User: An exposed phenylalanine stands out on one helix of my target, an HTH merR-type domain-containing protein from Bacteroidales.

Target sequence: MEKLYYSIREAADMLGEQVSLVRFWSNSFPKLLKPSRNGRGDRIYTASDIEVLRQIHYLVKGKGMTLEGAGRELSSRRSEVEARVRVLSSLKAIRAQLVEIKNSL

Starting nanobody: QVQLQESGGGLVQPGGSLRLSCAASGDISRLLIMGWYRQSPGKQRELVATINSAGDTYHVYSVKGRFTISRENAKNAWYLQMNSLKPEDTGVYYCHASDEDFRSSWGQGTQVTVSS

Co-folded model of the target and the binder:
């Protein structure tokens, strides 16, 4: 079941990255990523926020862009990047299924 | 237009330390992201550490605990303190900045060589 909100730790864990990177991105892309805060002041992330983080992650880690290059790309080409991130997620799921089948032989 | 000049590179033995400096000049009022990248021969340029105008820092895992990025606003400069240097840290180190419109500026690079 998908949660309504994720903590910064959960967001970092979902990306496989340090909390410091997620915090850095959250303050570096104010027009694309603006996580809310709960009643205690803790930063919380919606599923939409996680998707933006995955897009940044793909451009920086997958395509080797600088952080500002990723910001520029997302500002101008967001729909194309969203499609590519979804394809990569599907391929990773398929690969995991294939590895499971292989290991069961 | 922002001009960046690195300094502080050189040759050191494994386990040694260096401090890289980047001085920024020109239209520096809108800088948002400042950082250090490095490039080893035959490899792509990679991020080492970065700091934003809010003061958040990020260091890649391979240097975390050994390298520290810092910023001195009064001098329009940022620094990379590199401790416990390893041969795999060898490369050309570039300072980098981007502004609020994500326009990038790069320094010319400074060589860091870690060998006995």
């Amino acid at each position: 079941m998908e949660k309504l909100y994720y903590s910064i730790r959960e967001a970092a864990d979902m990306l496989g990255e340090q909390v410091s990177l997620v915090r850095f991105w959250s303050n570096s892309f104010p027009k694309l990523l603006k996580p809310s805060r709960n009643g205690r002041g803790d930063r919380i992330y919606t599923a939409s926020d996680i998707e933006v983080l995955r897009q940044i992650h793909y451009l920086v880690k997958g395509k080797g862009m600088t952080l500002e290059g990723a910001g520029r790309e997302l500002s101008s080409r967001r729909s194309e990047v969203e499609a590519r991130v979804r394809v990569l997620s599907s391929l990773k799921a398929i690969r995991a299924q294939l590895v499971e089948i292989k290991n069961s032989l | 237009q922002v001009q960046l000049q690195e300094s502080g590179g050189g040759l050191v033995q494994p386990g040694g330390s260096l401090r890289l400096s980047c001085a920024a000049s020109g239209d520096i009022s809108r800088l948002l992201i400042m950082g250090w990248y490095r490039q080893s021969p035959g490899k792509q340029r990679e991020l080492v550490a970065t700091i934003n105008s809010a003061g958040d820092t990020y260091h890649v895992y391979s240097v975390k605990g050994r390298f520290t990025i810092s910023r001195e606003n009064a001098k329009n400069a940022w620094y990379l303190q590199m401790n416990s240097l390893k041969p795999e840290d060898t490369g050309v180190y570039y300072c980098h900045a981007s502004d609020e419109d994500f326009r990038s500026s790069w320094g010319q690079g400074t060589q860091v060589t870690v060998s006995s």

Where does the nanobody sit?

Expert: Its CDR2 lies against that phenylalanine, target F24, while CDR3 reaches target F29, E68 and R72. Numbering runs sequentially along each chain, with no antibody scheme. Every structure and binding effect here is computed, not measured.

User: The opening round mutates the nanobody with Y58I. This CDR2 tyrosine touches target Q18, L21 and F24. My colleague expects poorer binding. Is that so?

Expert: No, predicted binding is comparable, so the starting design remains the current lead. Isoleucine still covers L21 and F24, which may suffice, although the nanobody's contacts with Q18 disappear.

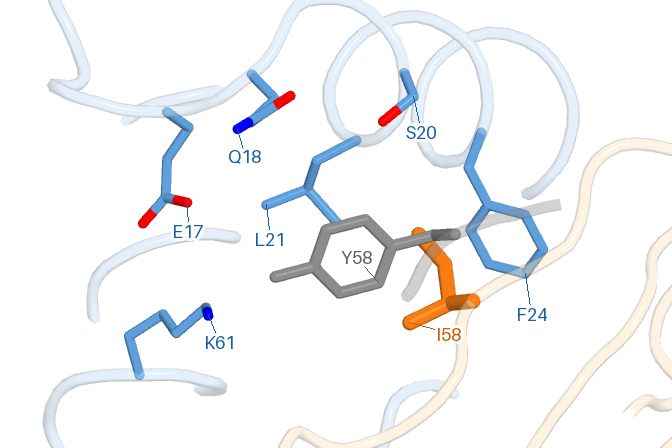
Y58I near target Q18, L21 and F24, with the old side chain gray, the new one orange and target residues blue. In every panel, a dashed line is a polar contact in that particular model; the description keeps to bonds found in a majority of the models.

User: L32, in CDR1, only grazes target S28. Is L32K a favourable change?

Expert: Yes, it is predicted to be favourable, and it becomes the current lead. The lysine makes no lasting target contact, so the contacts do not explain the gain.

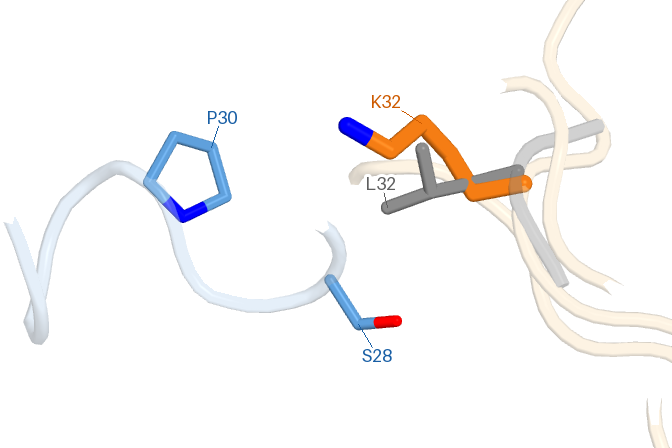
L32K near target S28 and P30.

User: N52, in CDR2, rests on target F24 and hydrogen-bonds to its backbone and to S28. What affinity change is expected for N52M?

Expert: A large predicted decrease, with no reliable placement on the target. Methionine cannot reproduce the amide's hydrogen bonds, which probably anchor this loop.

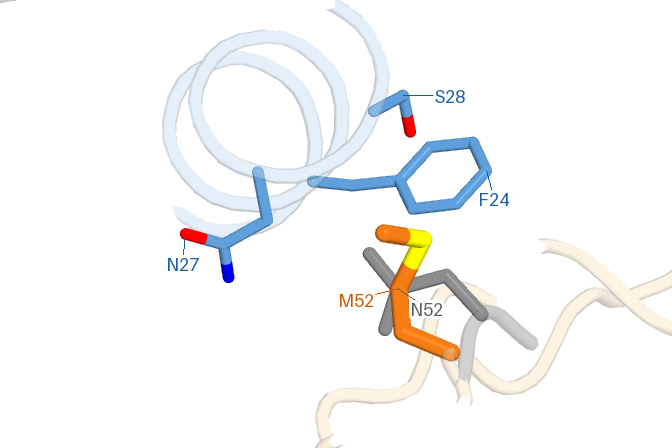
N52M near target F24, N27 and S28.

User: D56, also in CDR2, touches target R23 and F24 and hydrogen-bonds to N27. True or false: D56M binds less well than the current lead.

Expert: True, in the prediction, and the binding arrangement becomes uncertain. Methionine gives up both the hydrogen-bonding carboxylate and a negative charge near R23, and either could matter.

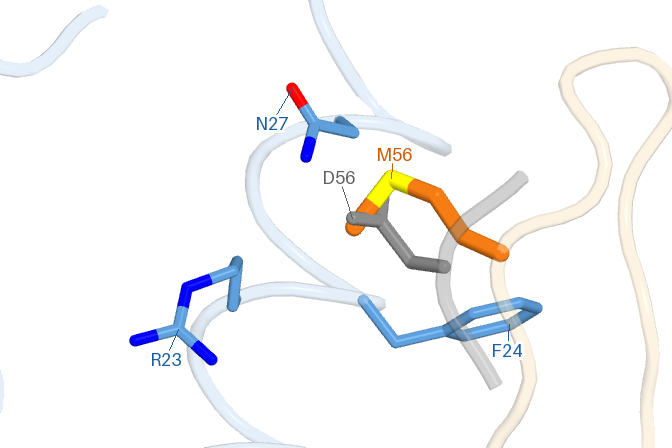
D56M near target R23, F24 and N27.

User: S29, in CDR1, has no persistent target contact. Does S29R make the nanobody less sticky?

Expert: No, it is modelled as about equally sticky and is not kept. Arginine finds no partner either, and nanobody S104 slipping off target E68 appears to cost little.

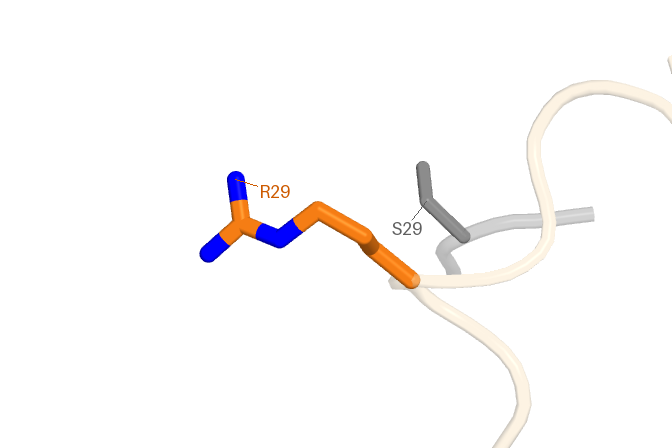
S29R, with no target residue close enough to be drawn.

User: I51, in CDR2, just brushes target F24. Does I51Y tend to improve or spoil binding?

Expert: It is predicted to do neither, so I51 stays. Tyrosine makes equally marginal contact, suggesting that extra bulk here adds little to the interface.

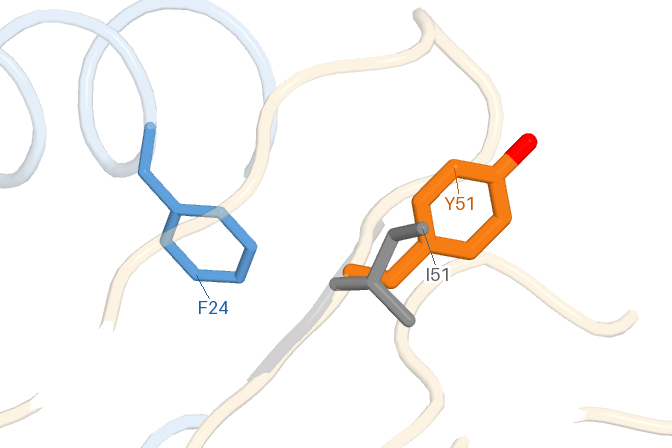
I51Y near target F24.

User: I33, in CDR1, lies against target F24, S28 and L67. Is my colleague right that I33V binds more poorly?

Expert: No, it is predicted to bind much more strongly and becomes the current lead. Valine sits against F24 and F29. Nanobody K32 now reaches target F29, N52 settles against S28, and Y58 touches S20 while losing a hydrogen bond to target K61. Being one carbon smaller may let valine fit more snugly by the two rings.

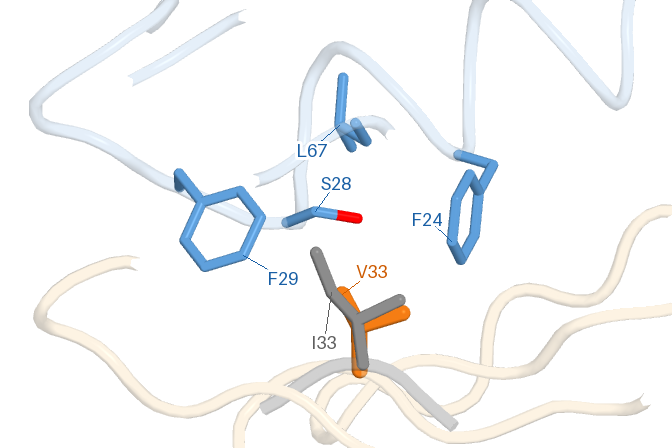
I33V near target F24, S28, F29 and L67.

User: D56 now touches target R23 and N27, hydrogen-bonding to the latter. Would D56G be favourable?

Expert: No, it is computed to be strongly unfavourable, and no dependable complex emerges. As with methionine, the missing carboxylate is a likely cause, and glycine may also loosen the loop.

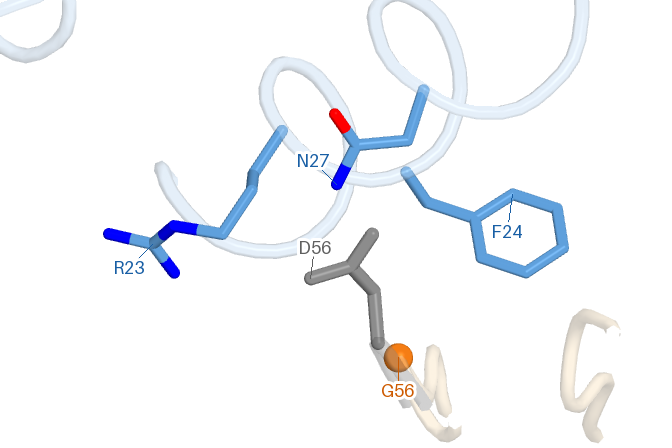
D56G near target R23, F24 and N27.

User: Next is D56T/F102I. D56 has those same contacts, while F102, in CDR3, lies against target F29, E68, G71 and R72, with a backbone hydrogen bond to R72. What is the expected affinity change?

Expert: A large predicted decrease, leaving the nanobody's position unresolved. The pair removes both a charge and an aromatic ring, so neither mutation can be singled out.

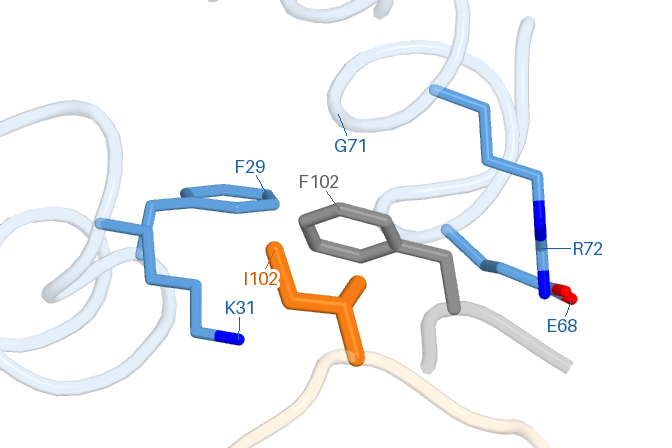
F102I, one mutation of the pair, near target F29, E68, G71 and R72.

User: Take F102T alone, replacing the ring that meets that same patch. True or false: it no longer binds as well as the current lead.

Expert: True, predicted binding is far weaker. The backbone hydrogen bond to R72 survives, but the side-chain packing goes. Nanobody K32 and V33 also lose target F29, so the ring probably supports the neighbouring contacts too.

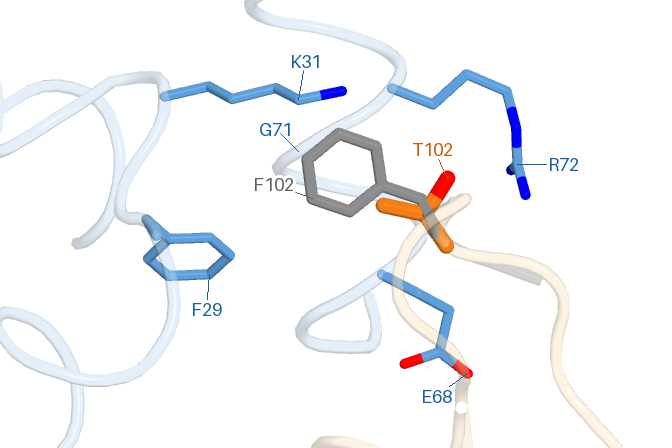
F102T near target F29, E68, G71 and R72.

User: V33 sits against target F24 and F29. Is V33T less sticky?

Expert: Yes, it is modelled as much less sticky. Threonine keeps F24 and gains a hydrogen bond to target E68, but loses F29, as does nanobody K32. Since threonine and valine have similar shapes, this spot seems to need a nonpolar surface more than a hydrogen bond.

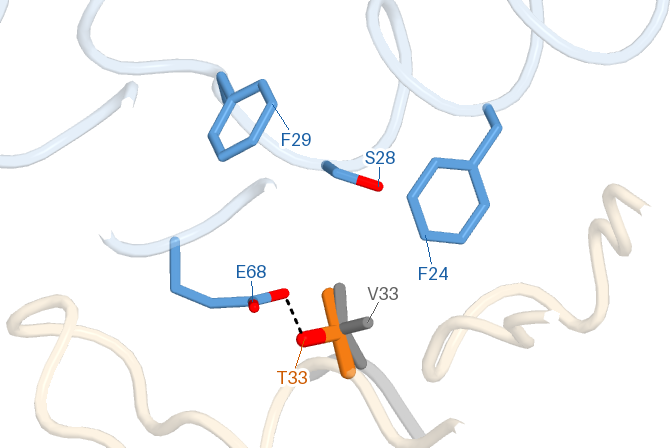
V33T near target F24, F29 and E68.

User: R103, in CDR3, makes only glancing contact with target R72. Does R103K improve or spoil binding?

Expert: Neither, by the prediction, and R103 stays. Lysine keeps the charge and remains peripheral, which probably explains the indifference.

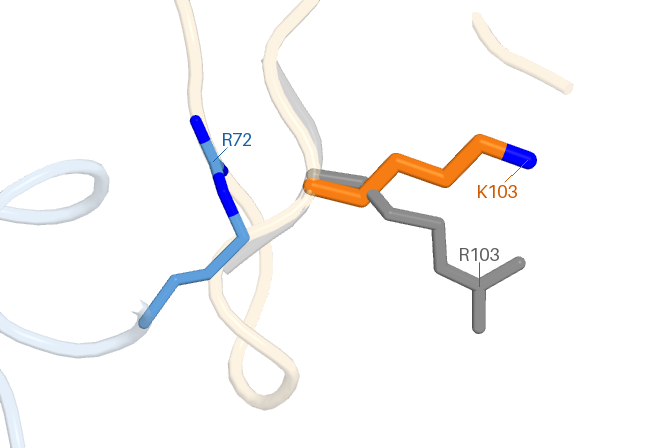
R103K near target R72.

User: N52 rests on target F24 and S28 and hydrogen-bonds to both. My colleague thinks N52H binds more poorly. Is that true?

Expert: Yes, predicted binding is far poorer, with no trustworthy placement. Histidine can form hydrogen bonds, so polarity alone seems insufficient. Taken with methionine, this suggests that asparagine's compact size and geometry matter.

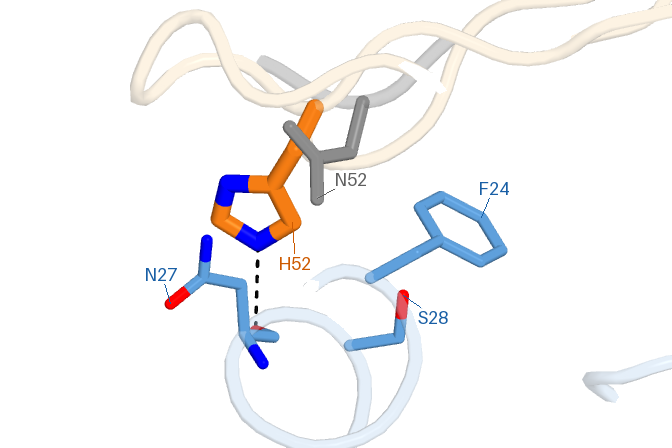
N52H near target F24, N27 and S28.

User: H59, in CDR2, makes a backbone hydrogen bond to target Q18. Is H59P favourable?

Expert: No, it is predicted to be very unfavourable, and the complex is poorly defined. Proline lacks a backbone NH and restricts the chain. Y58I lost the Q18 bond at no evident cost, so distortion of the strand may be the larger problem.

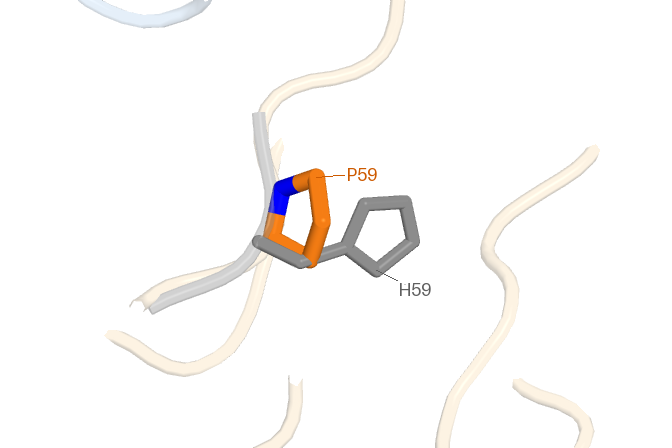
H59P laid onto the earlier design's pose, with no target residue close enough to be drawn.

User: Y58 now covers target Q18, S20, L21 and F24. What affinity change is expected for Y58S?

Expert: A large computed decrease, without a convincing bound position. Isoleucine was tolerated here earlier, so serine is probably too small and polar to cover L21 and F24.

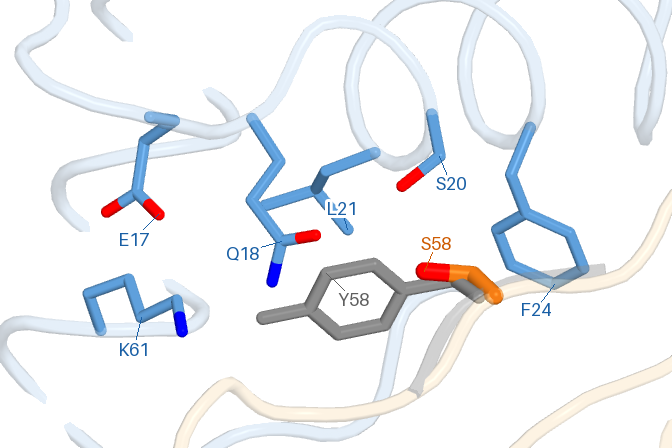
Y58S laid onto the earlier design's pose, near target Q18, S20, L21 and F24.

User: T50, in CDR2, leans on target F24. True or false: T50K binds less well than the current lead.

Expert: True, predicted binding is weaker. Lysine still touches F24, and nanobody S98 gains a hydrogen bond to target E68. However, N52 loses its bond to the F24 backbone and H96 its bond to E68. The long, charged side chain may unsettle its neighbours.

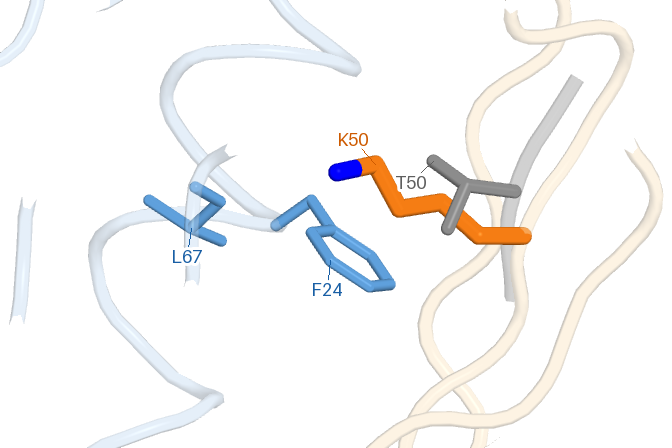
T50K near target F24 and L67.

User: Back to F102, against target F29, E68, G71 and R72. Does F102N make the nanobody less sticky?

Expert: Yes, much less in the model. As with threonine, the backbone bond to R72 remains while the packing is lost, and nanobody K32 and V33 leave target F29. A small polar group apparently cannot replace the ring.

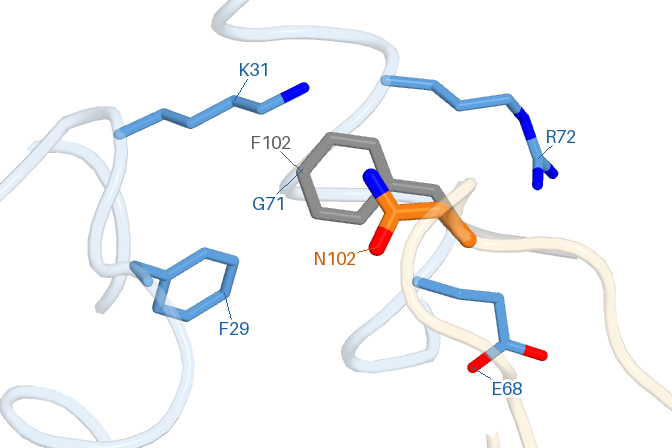
F102N near target F29, E68, G71 and R72.

User: Now Y58I/H96K. Y58 covers target Q18, S20, L21 and F24, and H96, in CDR3, hydrogen-bonds to target E68. Does the pair improve or spoil binding?

Expert: It is predicted to improve it and becomes the current lead. I58 keeps S20, L21 and F24, while K96 forms a salt bridge with E68. Nanobody S98 gains contact with F29 and a hydrogen bond to E68, and V33 reaches S28. The salt bridge is a plausible contributor, but H96K is not tested alone and Y58I was neutral on a different background, so the credit stays with the pair.

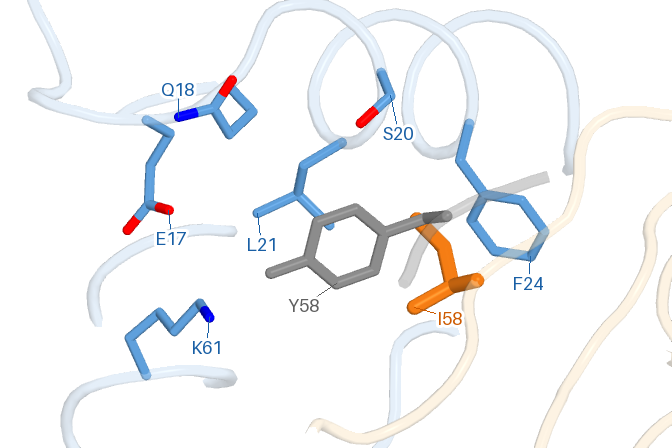
Y58I, one mutation of the pair, near target S20, L21 and F24.

User: In this lead, D56 touches target R23 and F24 and hydrogen-bonds to N27. Is my colleague right that D56G binds more poorly here?

Expert: Yes, far more poorly in the prediction, again without a reliable placement. The newer contacts do not appear to compensate for losing the aspartate.

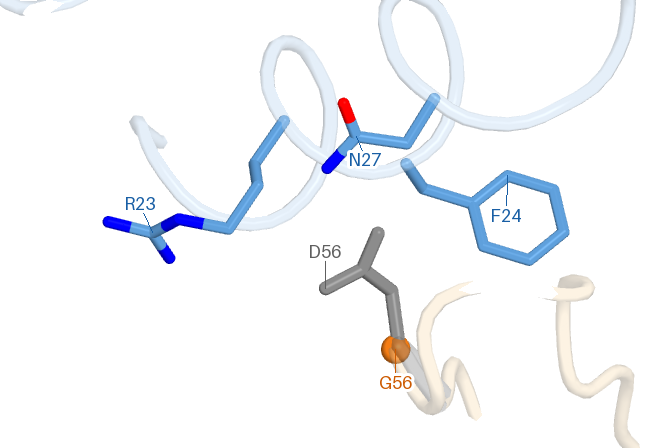
D56G laid onto the earlier design's pose, near target R23, F24 and N27.

User: Which design comes out best overall?

Expert: The one carrying L32K/I33V/Y58I/H96K. It is predicted to bind far better than the start, with a confidently modelled interface.

Final sequence: QVQLQESGGGLVQPGGSLRLSCAASGDISRLKVMGWYRQSPGKQRELVATINSAGDTIHVYSVKGRFTISRENAKNAWYLQMNSLKPEDTGVYYCKASDEDFRSSWGQGTQVTVSS

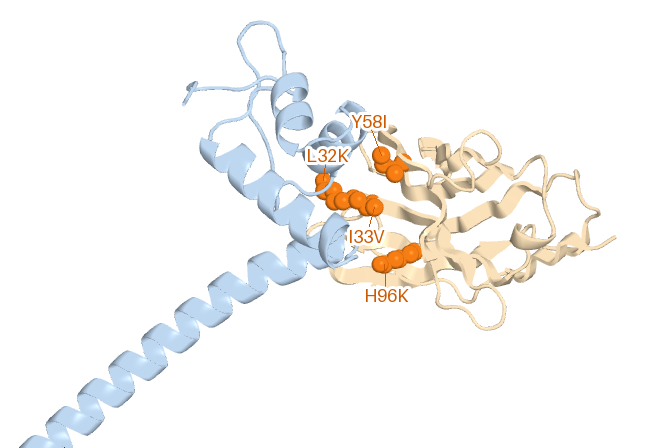
The final complex, with the target pale blue, the nanobody pale orange and side chains that differ from the start as orange spheres.

User: What does this target want from a binder?

Expert: The predictions favour close nonpolar cover for target F24 and F29. On the nanobody, that means a small hydrophobic valine at 33, a substantial hydrophobic side chain such as isoleucine or tyrosine at 58, and phenylalanine at 102, which also spans target E68 to R72.

They also favour precise polar partners: nanobody N52 for target S28 and the F24 backbone, and D56 for target N27, beside R23. Lysine at 96 suits target E68, though its support comes only from a paired mutation. Lysine at 32 is favoured for unclear reasons, and ends up against target F29 and P30.

The predictions argue against small polar residues at nanobody positions 33, 58 and 102, replacing N52 or D56, lysine at 50 and proline at 59. The mutations tried at 29, 51 and 103 make little predicted difference.